Client: The target is a bacterial LysM domain-containing protein, with this sequence: MSFFSFIKDVGEKILGLASAAEINAADLKKDLDALGLDTKDLTVELDGDNVVLKGTAKDQETLEKAVLEVGNKLGIAGVKTDGVKVASAGEESRFYEVKKGDTLWKIAEECYGKGKGAQYNVIFEANTPMLKHPDKIFPGQKLRIPAL

The starting design is a 68-residue minibinder: NKNESSEERQKRIMKIIYKVMIEDDKEMIKKYKKKLKKEKDKKKRKDLKMIIRIHRNPIMIFRQEIAQ

What is the site like?

Consultant: The target offers hydrophobic side chains such as L17, I23, L74, W105 and F138, interspersed with charged ones such as D27, D31, K106, D135 and K136. The starting binder has no reliable pose there, so its contacts are unknown. All structures and effects discussed here come from computation, not from experiment.

Client: What does V to F at position 20, in the binder's first helix, do?

Consultant: Predicted binding is essentially unchanged. The larger aromatic side chain leaves the pose unresolved, and the starting design remains the running best.

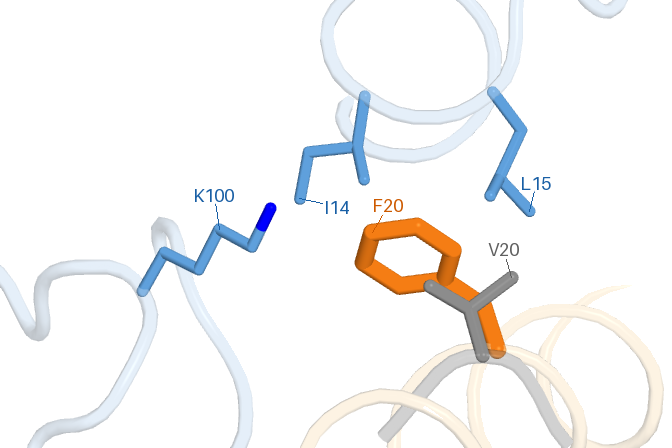
V to F at position 20 near target I14, L15 and K100, with the old side chain gray, the new one orange and target residues blue. In every panel, a dashed line is a polar contact in that particular model; some don't hold up in repeat predictions, and the text doesn't count them.

Client: How about R to Y at position 9 with Y to A at position 18, both in that helix?

Consultant: The calculation is indifferent. Binder Y9 hydrogen-bonds to target D9 and lies against A21 and L74, while binder A18 grazes target F138. These contacts bring no predicted gain, so neither mutation is kept.

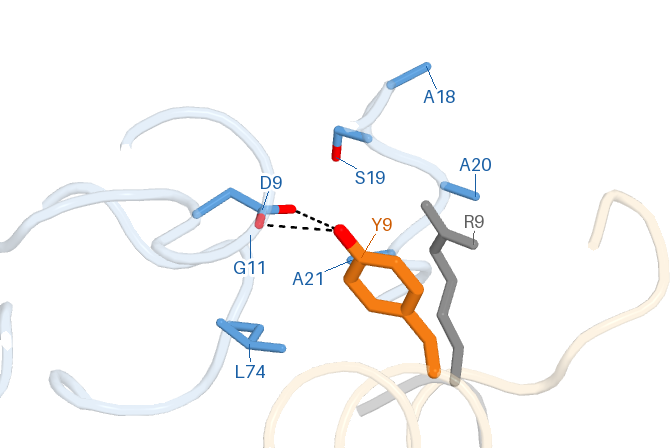
R to Y at position 9, with target D9, A21 and L74.

Client: And I to A at position 16 with V to I at position 20?

Consultant: This variant is predicted to bind about as well as the start. Both new side chains rest on target L15, a reasonable hydrophobic match, but the running best stays.

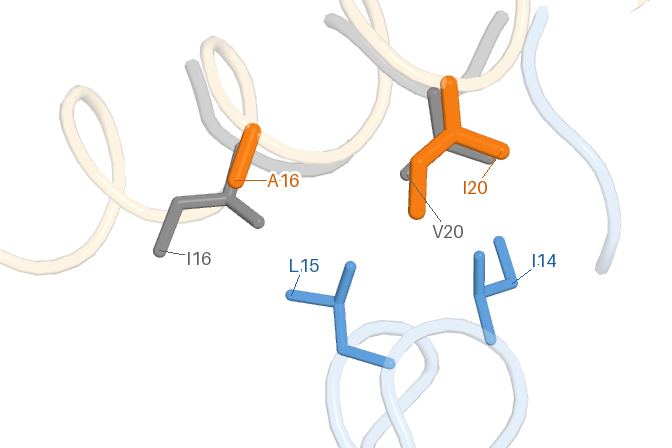
I to A at position 16 and V to I at position 20, with target I14 and L15.

Client: In the second helix, what about I to Y at position 61?

Consultant: It is disfavored by the calculation. Tyrosine adds bulk and a polar hydroxyl, but without a dependable pose I cannot say which matters.

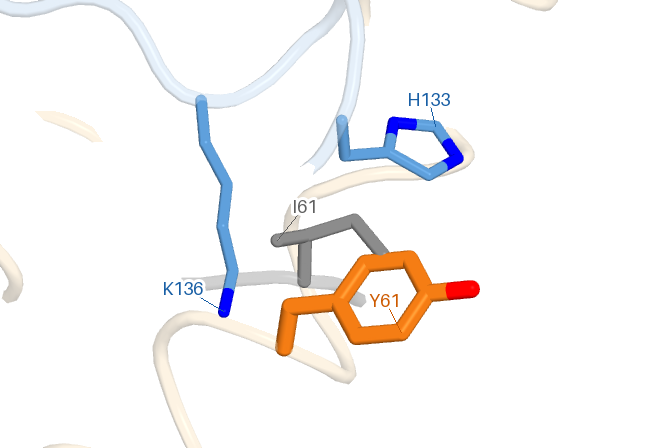
I to Y at position 61, with target H133 and K136.

Client: Take Q to T at position 10 with E to Q at position 65, one in each helix.

Consultant: Together they are predicted to diminish binding. One shortens a polar side chain and the other removes a negative charge. The placement stays uncertain, and their effects cannot be separated.

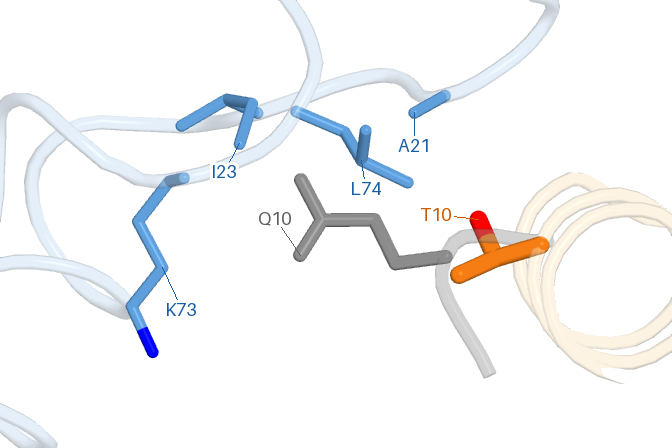
Q to T at position 10, with target A21, I23, K73 and L74.

Client: What if E to Q at position 65 comes with S to K at position 6, early in the first helix?

Consultant: That variant is predicted to bind worse, again without a settled pose. The shared loss of binder E65 is a suspect, though the long, charged lysine could also be responsible.

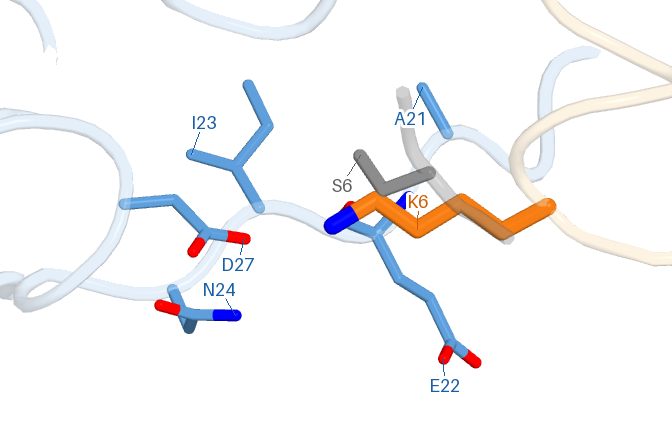
S to K at position 6, with target E22, I23, N24 and D27.

Client: What comes of I to L at position 17, in the first helix?

Consultant: The calculation sees little difference. This mutation preserves size and hydrophobicity, and the binder still finds no definite placement.

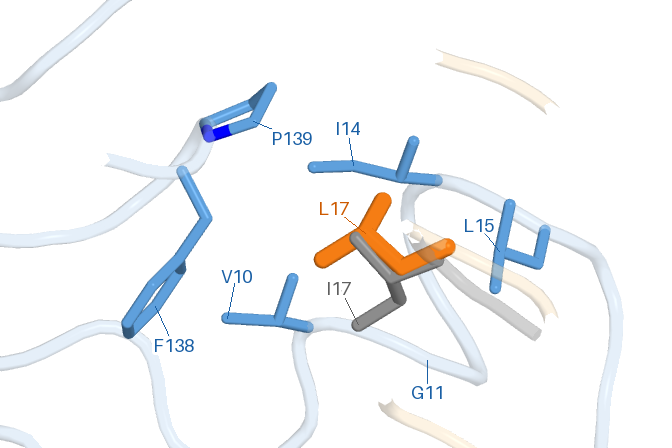
I to L at position 17, with target I14, L15 and F138.

Client: And Q to Y at position 10 with E to K at position 65?

Consultant: The calculation disfavors the pair. It introduces a ring and reverses a charge, and no trustworthy pose shows which is costly.

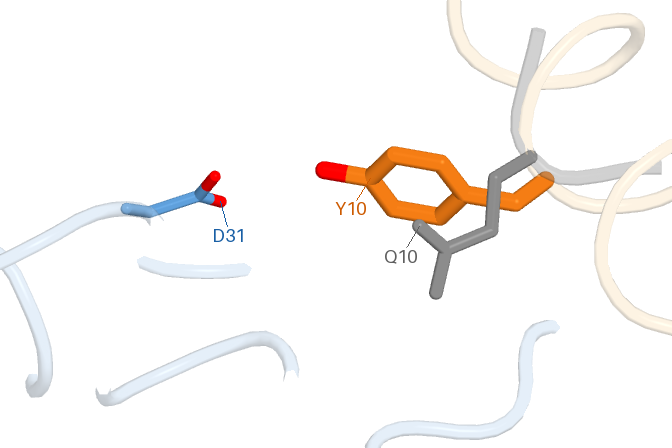
Q to Y at position 10 near target D31, with the old binder laid onto the new pose.

Client: How does I to S at position 17 fare?

Consultant: It is predicted to diminish binding, with the pose still unclear. Since leucine is tolerated and small, polar serine is not, this position probably needs hydrophobic bulk.

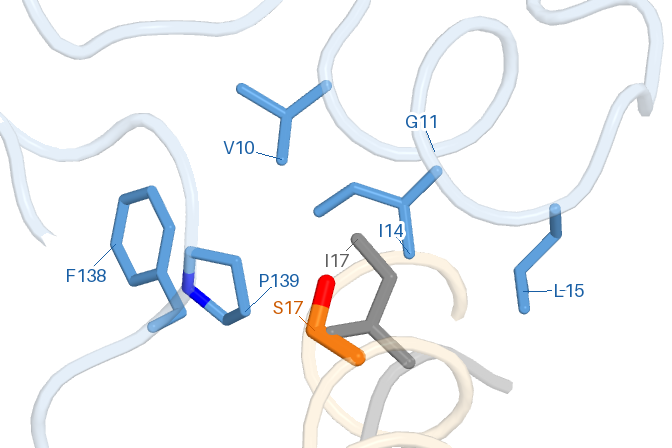
I to S at position 17, with target I14, L15 and F138.

Client: What about E to L at position 7, in the first helix?

Consultant: This is predicted to boost binding greatly, and it becomes the running best. The binder now has a defined pose, with its L7 against target I23, D27 and D31. Glutamate would probably be repelled by those aspartates, whereas leucine is neutral and offers a nonpolar surface to I23.

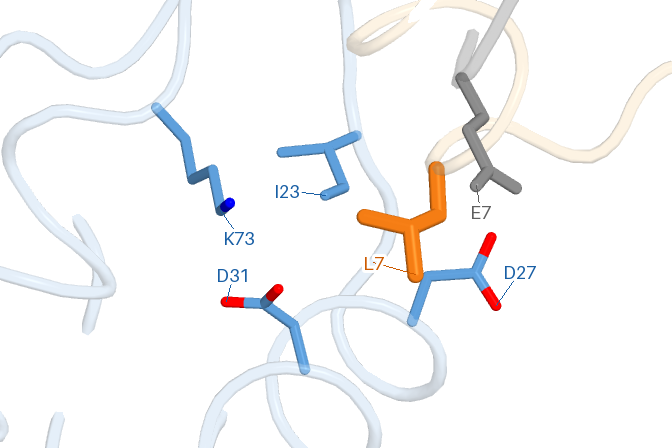
E to L at position 7, with target I23, D27 and D31.

Client: Building on that, what about M to E at position 28 with I to F at position 51?

Consultant: Neither old residue, in the first and second helix respectively, touches the target consistently. The variant is predicted to bind better and becomes the running best. Binder F51 packs against target W105 and K106, and binder H55 gains a hydrogen bond to that lysine, while E28 makes no lasting contact. A ring suits both tryptophan and the hydrocarbon stem of lysine, so F51 is the likelier contributor, though it is not tested alone.

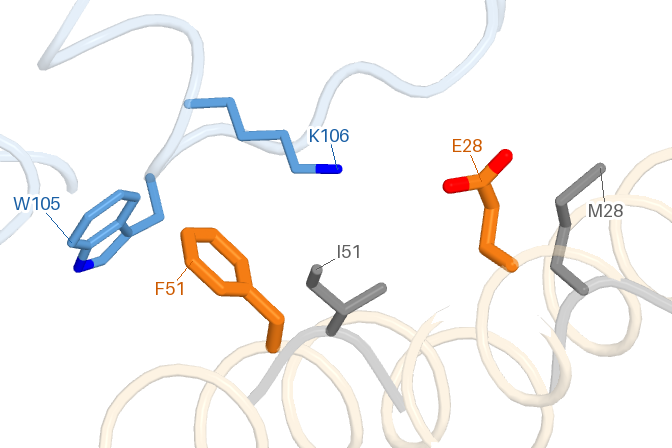
I to F at position 51 and M to E at position 28, with target W105 and K106.

Client: What happens with Y to S at position 18 and H to F at position 55?

Consultant: Binder Y18 leans on target K136, and H55 makes that bond to target K106. Replacing both is predicted to bind far worse, and the pose becomes unreliable. Serine lacks tyrosine's reach and phenylalanine cannot accept histidine's hydrogen bond, so either loss could matter.

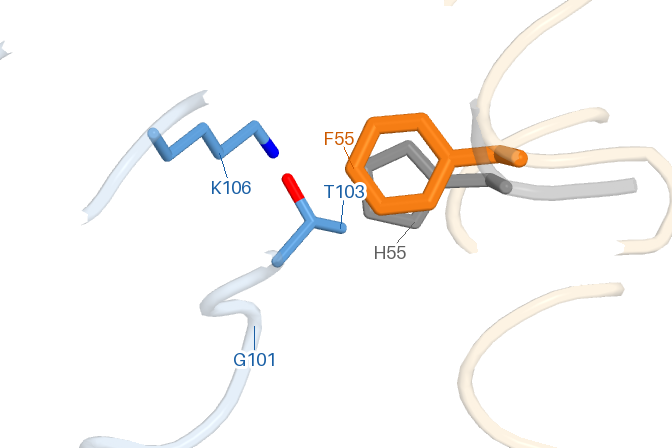
H to F at position 55 near target G101, T103 and K106, with the variant laid onto the earlier design's pose.

Client: And S to N at position 6?

Consultant: Binder S6 touches target I23 and hydrogen-bonds to the N24 backbone and to D27, which its own backbone also engages. The mutation is disfavored by the calculation. Binder N6 rests on target E22 and I23 without those bonds. Binder L7 also loses its hold on target D27 and D31, and binder Q10 its bond to the target's A21 backbone. The spot seems to need serine's compact hydroxyl, which would also fit the earlier lysine result.

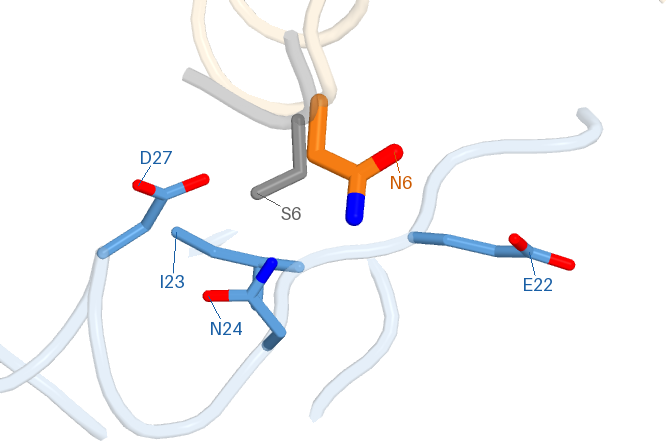
S to N at position 6, with target E22, I23, N24 and D27.

Client: What does M to Y at position 21, in the first helix, do?

Consultant: Binder M21 sits against target F138 and P139. Predicted binding hardly moves, so methionine stays. Tyrosine keeps that packing and adds a hydrogen bond to the P139 backbone. Other contacts shift, with binder I13 gaining target L17 and A20 but binder M14 losing target F138, so gains and losses may cancel.

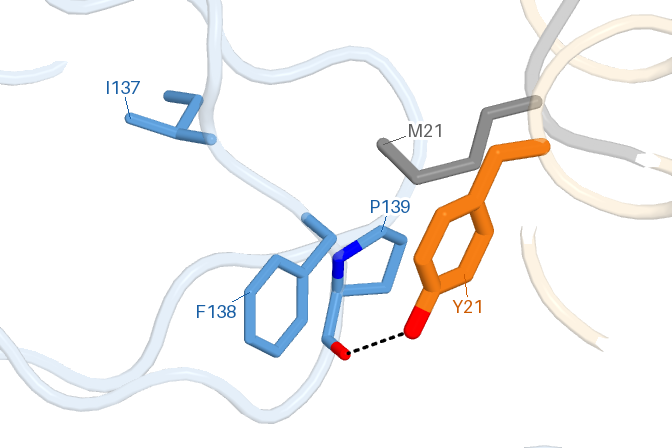
M to Y at position 21, with target I137, F138 and P139.

Client: How about M to S at position 14 with E to W at position 65?

Consultant: Binder M14 packs against target L74 and F138, and binder E65 forms a salt bridge with target K136. The calculation strongly disfavors this variant. Serine only brushes L74, tryptophan touches K136 but cannot pair with its charge, and binder I61 loses that lysine too. Both mutations plausibly cost something. Every variant replacing E65 is disfavored, though each carries another mutation.

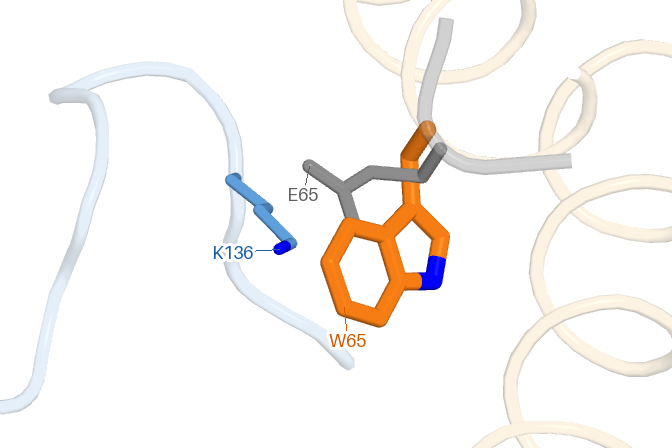
E to W at position 65, with target K136.

Client: And L to I at position 7 with P to E at position 58, in the second helix?

Consultant: Binder L7 contacts target I23, D27 and D31, and binder P58 rests on target D135. The calculation has no real preference, so the running best stands. Isoleucine keeps the packing but loses the backbone hydrogen bond to D27, and glutamate scarcely reaches D135. Binder Y32 and N57 gain bonds to target K106 and D135, while binder H55 loses its bond and I54 leaves target W105. Position 7 appears to accept either aliphatic residue.

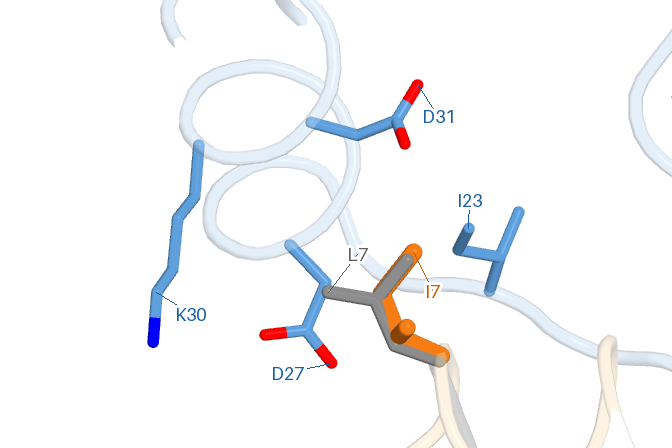
L to I at position 7, with target I23, D27, K30 and D31.

Client: What about V to I at position 20 with P to G at position 58?

Consultant: Binder V20 touches target I14, and P58 still rests on target D135. The pair is favored by the calculation and becomes the running best. Binder I20 now meets target K13, while G58 makes only glancing contact with D135. The first helix trades contacts with target I14 and L15 for contacts with L17, and binder R9 bonds to the target's E22 backbone. The longer side chain or the added flexibility may let the helices settle differently, but neither mutation is isolated.

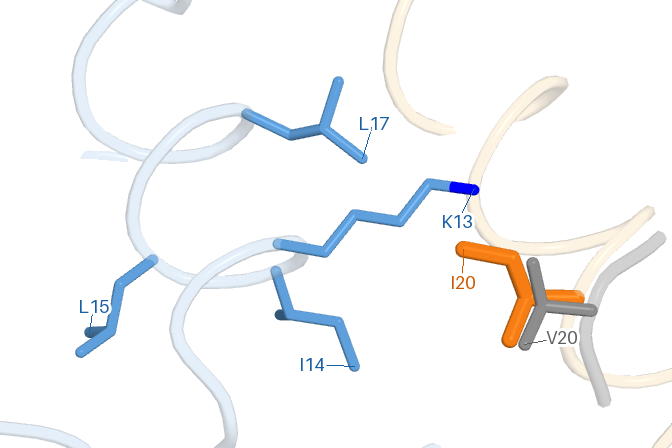
V to I at position 20, with target K13, I14, L15 and L17.

Client: Which design is best overall?

Consultant: That last variant, which has a confident modelled interface and is predicted to bind far better than the start. It carries L7, I20, E28, F51 and G58: NKNESSLERQKRIMKIIYKIMIEDDKEEIKKYKKKLKKEKDKKKRKDLKMFIRIHRNGIMIFRQEIAQ

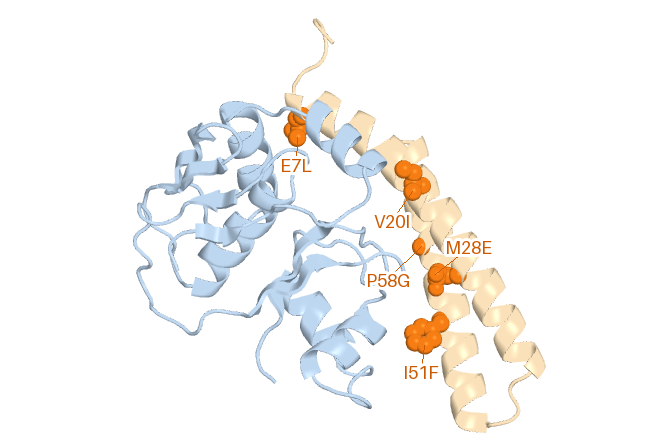
The final complex, with the target pale blue, the binder pale orange and side chains that differ from the start as orange spheres.

Client: So what does this target want from a binder?

Consultant: In the binder's first helix, the predictions favor a neutral, aliphatic residue at position 7, beside target D27 and D31. They favor serine at position 6 to hydrogen-bond with target N24 and D27, and the modelled Q10 bonds to the backbone of target A21 and L74. Hydrophobic side chains at binder positions 13, 14, 17 and 21 cover target L17, L74, F138 and P139, with isoleucine at 20 against target K13.

In the second helix, the favored design puts an aromatic ring at position 51 against target W105 and K106, and asparagine at 57 bonding to target D135. Binder I61 and F62 pack against target K136, with glutamate at 65 pairing with its charge.

The predictions argue against glutamate at position 7, larger residues at 6, serine at 17 and tyrosine at 61. Less certainly, since these mutations come in pairs, they discourage shrinking binder M14 or Y18 and replacing Q10, H55 or E65.